# Editing a minibinder against Nocardia FabZ

A tyrosine on a target helix stood out at this site, between a hydrophobic patch on nearby strands and loops bearing proline and tryptophan. The target was Nocardia FabZ, a 3-hydroxyacyl-[acyl-carrier-protein] dehydratase, and the binder was a helical protein of 73 residues.

Target sequence: MTTPIELLPHRWPLLLLDRVAQVRPGENLHGYLRIKADDPWYADEFPCYLILESWLQAAGVLARWGSDDPDAALLVGRLHDVRLIRPAFAGETVVHRVDIVKAAAGAAICAGVSTVAGEPILQIGQAVVSLRGGTR

Starting binder: MTLEEFKKLSKDEQVLVVIKVFNKVPNNEKAIDFAPVLISKLNAINEAIKEGKAEEAVELIKETEELVKEIKQ

Computed backbone of the complex, before any changes:
Amino acid sequence: MTTPIELLPHRWPLLLLDRVAQVRPGENLHGYLRIKADDPWYADEFPCYLILESWLQAAGVLARWGSDDPDAALLVGRLHDVRLIRPAFAGETVVHRVDIVKAAAGAAICAGVSTVAGEPILQIGQAVVSLRGGTR
Amino acid sequence: MTLEEFKKLSKDEQVLVVIKVFNKVPNNEKAIDFAPVLISKLNAINEAIKEGKAEEAVELIKETEELVKEIKQ
Repeated sequence: MTTPIELLPHRWPLLLLDRVAQVRPGENLHGYLRIKADDPWYADEFPCYLILESWLQAAGVLARWGSDDPDAALLVGRLHDVRLIRPAFAGETVVHRVDIVKAAAGAAICAGVSTVAGEPILQIGQAVVSLRGGTR
Repeated sequence: MTLEEFKKLSKDEQVLVVIKVFNKVPNNEKAIDFAPVLISKLNAINEAIKEGKAEEAVELIKETEELVKEIKQ
């Protein structure tokens, strides 16, 4: 079930991903984020652009899977067809699905969705991501 | 806030200042359109705080405040 999210360079309060599971290297994974009422980002709802960041962190785990440089920085190039359906609220678990649609030369085109209880809350038609060698 | 006020805060307190600024971003389609730049600024501010670069952090926070105003329009 759980894979090490320590592959990400993020730490609190910017680590917005609790765990990943069902990892198919080079293909797809699922990421999980439980929304808590005491989260420093939470007021009446969890910010939707941070749901997108959480999805991107899951994409970062997938992109780093099997990488020679676990500290490589994830660079987000271009986002297309991002659709906000609704925000998330305390008590909900956001489930990200990230698919690598195409990969070449150190970059990947990813797509997917974030859901709560099986219902989409955010859709990502295309996210171009690449890894750049990092030292921290 | 001023640079001198910011420098007196602990790193944890500095992060709370950043969270307050970012919590002013509305949950709308414009915020999604600006998400890449918002995320980039958030990460840059976090790195500046971690590295003790208070002047850089304050400048980025001010840039973010202006961006939030643009998103709210």

Structures and outcomes were computed rather than measured, with each edit judged by how a prediction model scored the interface. Every candidate was made from the parent, meaning the best design up to that point.

## Helix 3 and the hydrophobic surface

Ile32Leu was predicted to bind better and became the parent. On binder helix 3, isoleucine had touched target Cys48, Val82 and Leu84. Leucine kept Cys48 and Leu84 and traded Val82 for Leu52 and Leu122, while binder Phe22 gained contact with target Trp41. Moving the branch farther from the backbone probably fitted the same hydrophobic volume more closely into this patch.

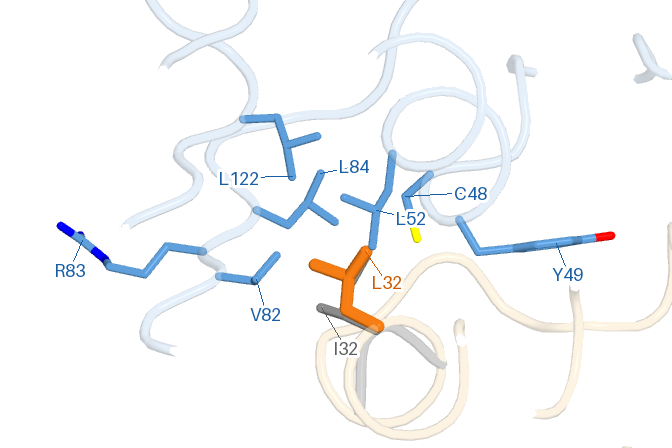
Ile32Leu, with the old side chain in gray, the new one in orange, and target residues including Cys48, Leu52, Leu84 and Leu122 in blue. Only one of the repeated predictions is pictured each time, with dashes for its possible hydrogen bonds; the description keeps to bonds found in a majority of the models.

Leu38Lys came out far behind the parent in the prediction. The leucine had rested against target Tyr49, and with lysine the binder could not be placed reliably. A charged group was probably too costly to shield from water beside that ring.

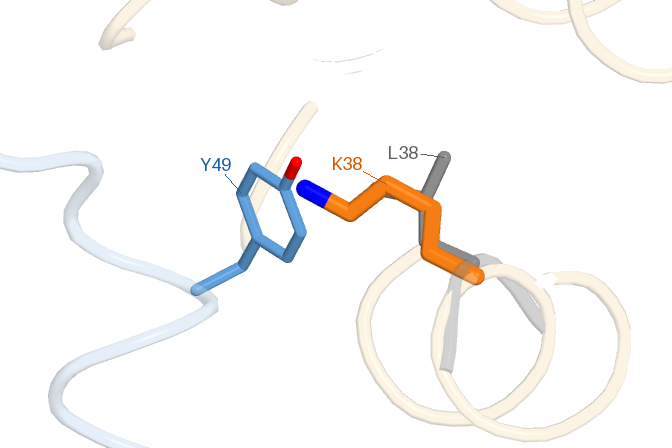
Leu38Lys, laid onto the parent's pose beside target Tyr49.

Asp12Lys + Ile39Tyr was inferior by the score. Binder position 12 made no lasting target contact in either form. Ile39 had lain against target Glu53, and the larger tyrosine also reached Leu56, Leu74 and Val76. The binder shifted, gaining contacts elsewhere but losing the hydrogen bonds from its Phe22 backbone to target Tyr49 and from its Asn27 to target Glu45. Added bulk may have displaced it, although neither edit was tested alone.

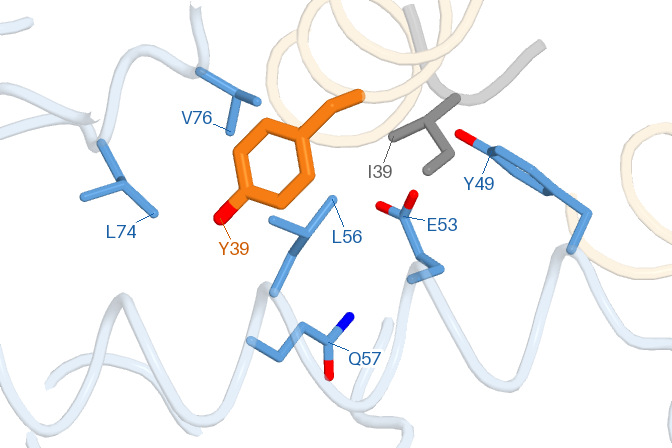
Ile39Tyr near target Glu53, Leu56, Leu74 and Val76.

## Around target Pro13 and Trp41

Val15Ile came out about level in the prediction, and the parent kept valine. Both side chains reached from helix 2 to target Pro13, so the extra carbon found no new partner.

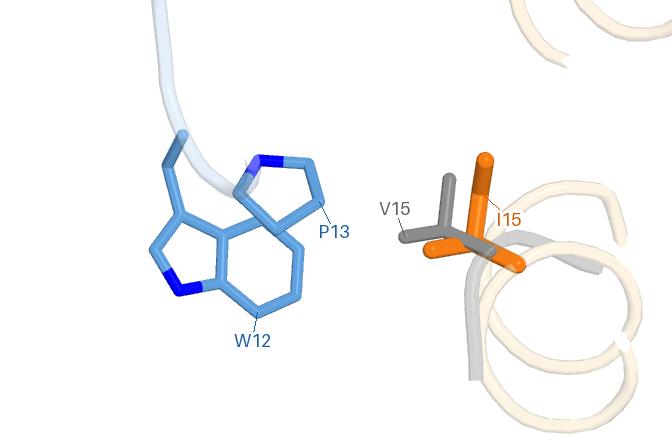
Val15Ile beside target Trp12 and Pro13.

Leu42Asn was predicted to bind far worse. From helix 3, leucine had bridged target Leu14 and Trp41, whereas asparagine kept only Leu14. At target Tyr49, binder Ala35 gained contact and the binder's Phe22 backbone lost its hydrogen bond. A polar amide was probably a poor cover for the nonpolar surface that leucine had occupied.

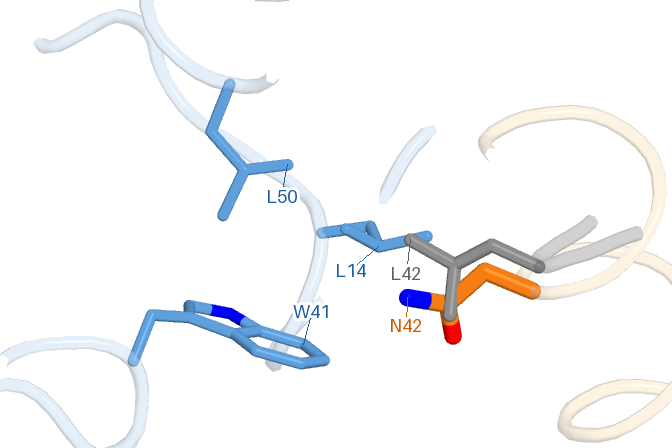
Leu42Asn with target Leu14, Trp41 and Leu50.

Phe22Thr + Leu42Tyr was far inferior by the score. Both original residues had touched target Trp41, and Phe22 had also met target Tyr49. The candidate had no dependable bound arrangement. Removing the ring at 22 or burying a hydroxyl at 42 could have been responsible, but their effects could not be separated.

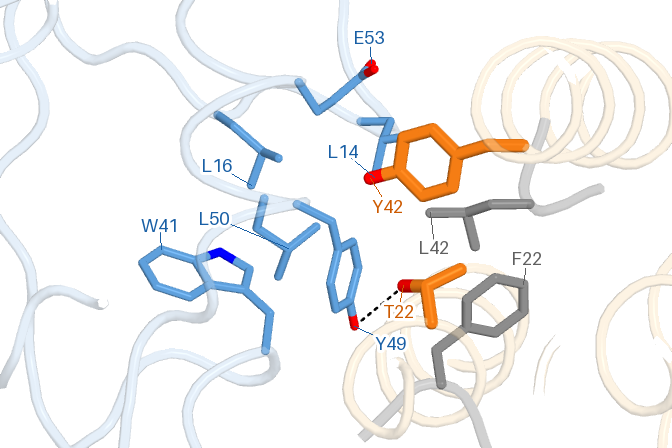
Phe22Thr + Leu42Tyr near target Leu14, Trp41 and Tyr49.

## The binder loop and target Glu45

Asn27Arg + Leu32Val fell far behind in the prediction. In the parent, loop residue Asn27 had hydrogen-bonded to target Glu45 and to the target backbone at Phe46 and Cys48, while Leu32 filled the adjoining hydrophobic patch. With one side chain lengthened and the other shortened, the binder's placement became uncertain.

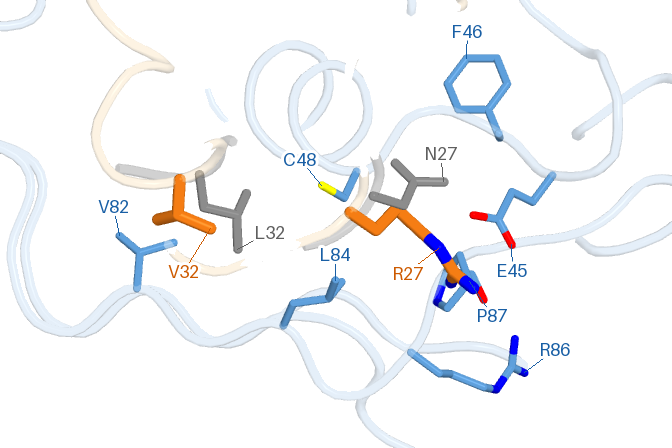
Asn27Arg + Leu32Val, laid onto the parent's pose near target Glu45, Cys48 and Leu84.

Asn27Lys was predicted to bind far worse, again without a reliable pose. Replacing the asparagine was therefore damaging even with Leu32 intact. A positive charge might seem suited to target Glu45, but lysine probably could not reproduce the backbone bonding of a short amide that both donates and accepts hydrogen bonds.

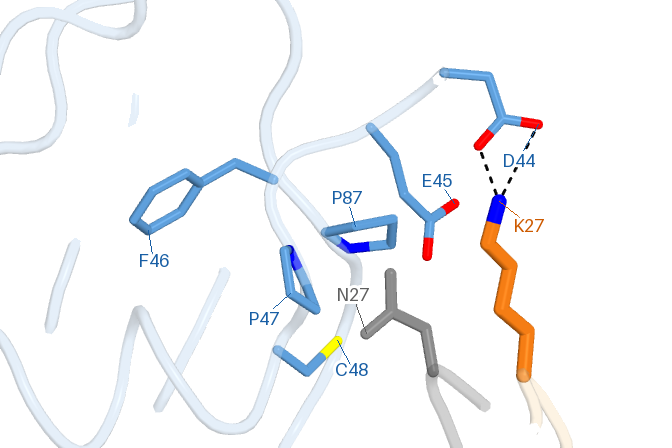
Asn27Lys beside target Glu45, Phe46, Pro47 and Cys48.

## The contact faces of helices 2 and 3

Leu16Trp came out behind in the prediction. Leucine on helix 2 had only grazed target Pro40, and tryptophan settled against it. Aromatic rings often pair well with proline, so the contacts did not explain the loss.

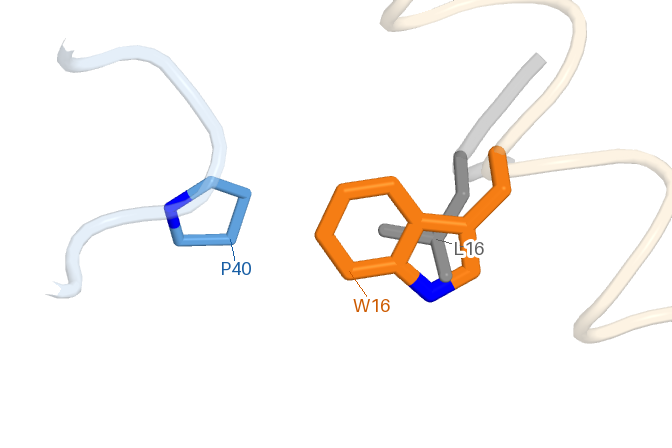
Leu16Trp next to target Pro40.

Pro36Asp + Ala54Gly was inferior by the score. Proline had sat against target Leu79, which aspartate hardly reached, while position 54 on binder helix 4 had no consistent target contact before or after. Lost nonpolar packing and a helix loosened by glycine were both plausible causes.

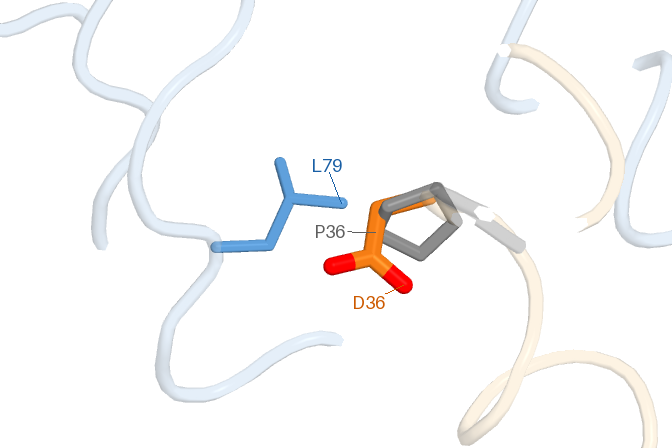
Pro36Asp beside target Leu79.

Leu42Phe came out ahead in the prediction and was carried forward. Phenylalanine retained target Leu14 and Trp41 and extended to Pro13. Binder Ile39 gained target Leu14 and binder Ala35 gained target Tyr49, while binder Phe22 lost both its packing and its hydrogen bond with Tyr49. Set against the asparagine result, this suggested that position 42 benefited from a broad nonpolar side chain. Tyrosine had appeared there only with Phe22Thr, so the cost of its hydroxyl remained unknown.

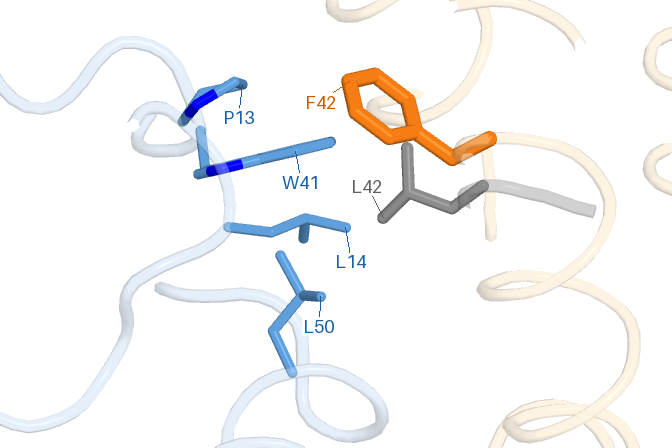
Leu42Phe with target Pro13, Leu14 and Trp41.

Leu16His + Pro36Ala was predicted to bind far worse. In the new parent, Leu16 touched target Trp12 and Pro36 still met target Leu79. The candidate yielded no trustworthy pose. Both edits reduced nonpolar surface, but neither could be singled out.

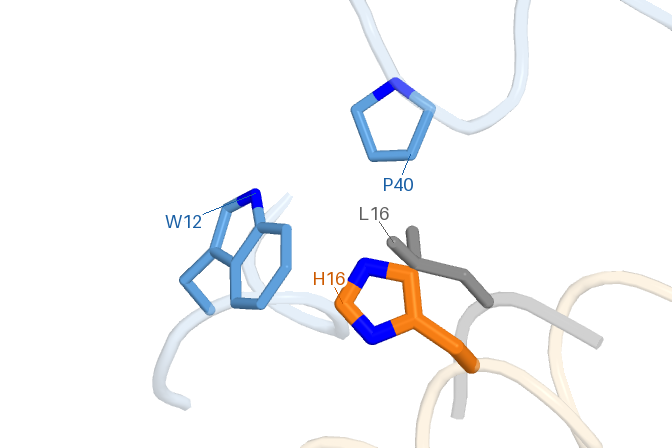
Leu16His near target Trp12 and Pro40.

## Beside target Tyr49

Leu38Phe was inferior to the parent by the score. Phenylalanine lay against target Tyr49 as leucine had, and binder Leu32 now touched that ring too. However, binder Asn27 lost its hydrogen bond to the target backbone at Phe46. The larger, stiffer side chain may have disturbed the fit of the nearby loop.

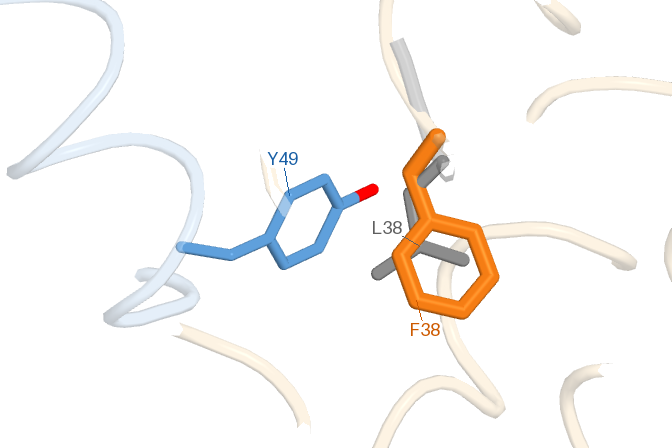
Leu38Phe beside target Tyr49.

Val25Glu + Glu29Asp came out far behind in the prediction. Val25 in the binder loop had covered part of target Tyr49, and Glu29 on helix 3 had hydrogen-bonded to the backbone of target Leu84. No convincing placement emerged. A charge beside the ring, a side chain too short for the backbone bond, or both could have accounted for it.

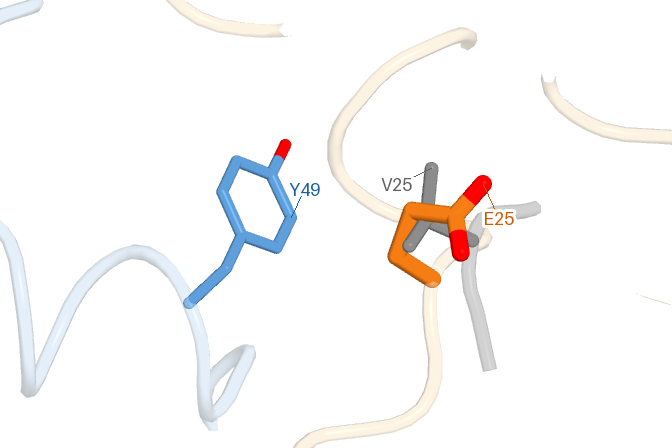
Val25Glu, laid onto the parent's pose next to target Tyr49.

## Along helix 3, from target His10 to Tyr49

Asn43Trp was predicted to bind about as well as the parent and was not kept. Asparagine had just brushed target Leu14, whereas tryptophan lay against both His10 and Leu14. The added contact brought no evident benefit, perhaps because binder Asn23 lost its hydrogen bond to the backbone of target Pro40.

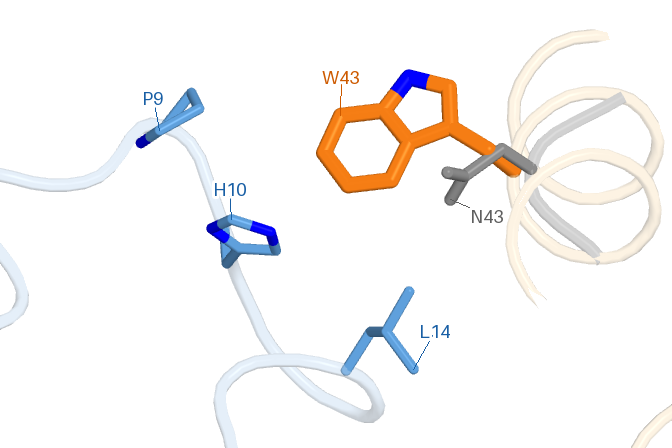
Asn43Trp near target Pro9, His10 and Leu14.

Phe22Tyr + Phe42Gln was far inferior by the score. Binder residue 22 moved from target Trp41 to Tyr49. Glutamine at 42 left target Pro13, Leu14 and Trp41 to hydrogen-bond with Tyr49 and touch Glu53. The pose changed, and although helix 2 found new contacts, its Ile19 lost target Pro13 and Pro40. The result fitted a need for nonpolar bulk at 42, without isolating that edit.

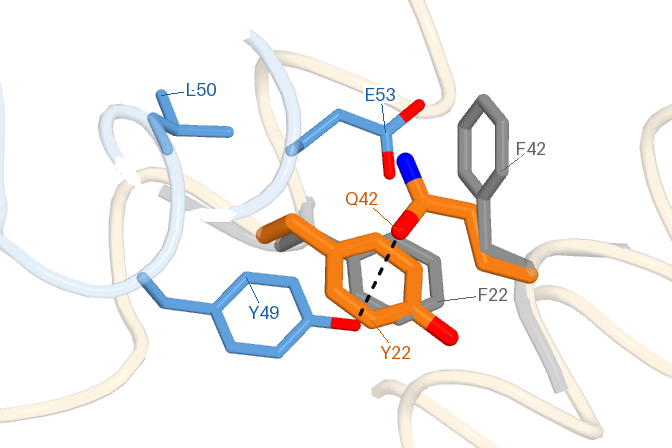
Phe22Tyr + Phe42Gln near target Tyr49, Leu50 and Glu53, with the parent laid onto the candidate's pose.

Asn43Arg + Asn46Gln was superior by the score, and both edits entered the parent. Asn43 had scarcely reached target Leu14, and Asn46 by then had no persistent partner. Arginine hydrogen-bonded to target His10 and glutamine to the backbone of target Trp12. The longer polar side chains apparently spanned the gap to this target loop, outweighing the loss of the bond from binder Asn23 to target Pro40. The gain could be assigned only to the pair.

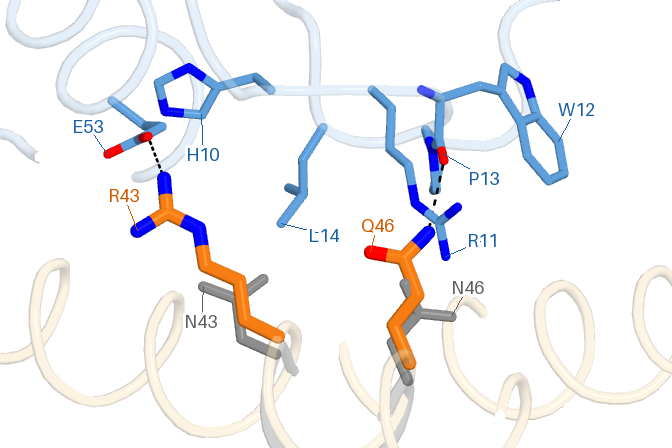
Asn43Arg + Asn46Gln along target His10, Arg11, Trp12, Pro13 and Leu14.

Gln46Trp was predicted to bind worse. Tryptophan spread across target Arg11, Trp12, Pro13 and Leu14 but gave up glutamine's backbone hydrogen bond. Binder Asn23 regained its bond to target Pro40 and touched Trp41, without making up the difference. A well-placed polar contact seemed to be worth more at 46 than broad packing.

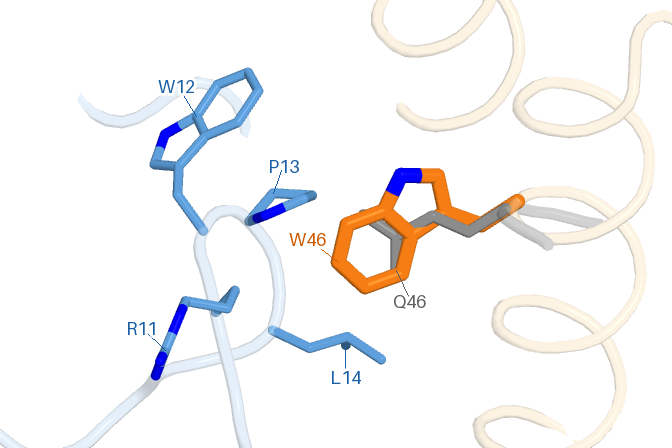
Gln46Trp with target Arg11, Trp12, Pro13 and Leu14.

Ala35Asp came out far behind in the prediction. The small alanine had sat against target Tyr49, and with aspartate the binder could not be positioned with confidence. There was probably too little room or water there for a carboxylate.

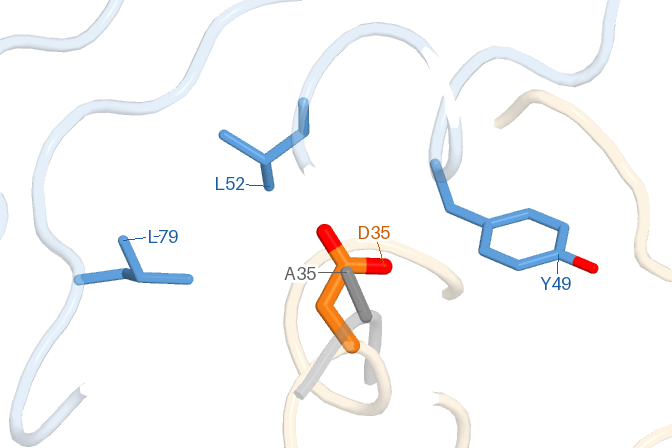
Ala35Asp, laid onto the parent's pose near target Tyr49, Leu52 and Leu79.

## The whole interface

The best design carried Ile32Leu + Leu42Phe + Asn43Arg + Asn46Gln. It was predicted to bind far better than the starting binder, and its interface was modelled with confidence.

Final binder: MTLEEFKKLSKDEQVLVVIKVFNKVPNNEKALDFAPVLISKFRAIQEAIKEGKAEEAVELIKETEELVKEIKQ

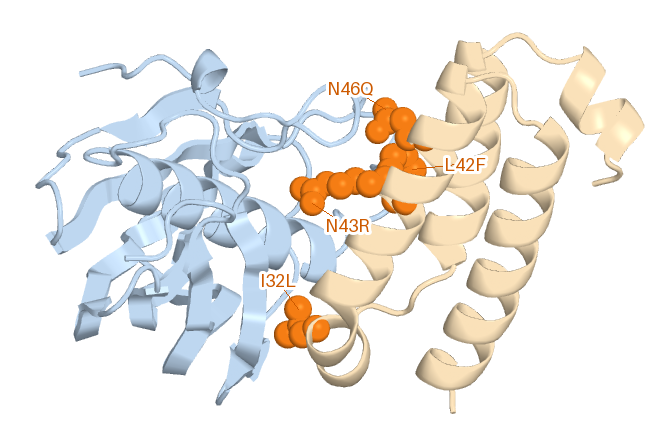
The final complex, with the target in pale blue, the binder in pale orange and the side chains that differ from the start as orange spheres.

The predictions favored a closely fitted hydrophobic center. Binder Leu32 suited the patch formed by target Cys48, Leu52, Val82, Leu84 and Leu122. Binder Phe42 suited target Pro13, Leu14 and Trp41, with binder Ile19 and Phe22 also meeting that tryptophan. Target Tyr49 was surrounded by small or aliphatic side chains, namely the binder's Val25, Ala35, Leu38 and Ile39.

At the edges, the predictions favored polar groups with the reach to form hydrogen bonds: a short asparagine at binder position 27 for target Glu45 and the nearby backbone, and the longer Arg43 and Gln46 together for target His10 and the Trp12 backbone. They disfavored charges against target Tyr49, long basic residues at binder position 27 and polar amides at 42. Extra aromatic bulk helped at 42, but gave no advantage at 43 and was predicted to weaken binding at 16, 38 and 46.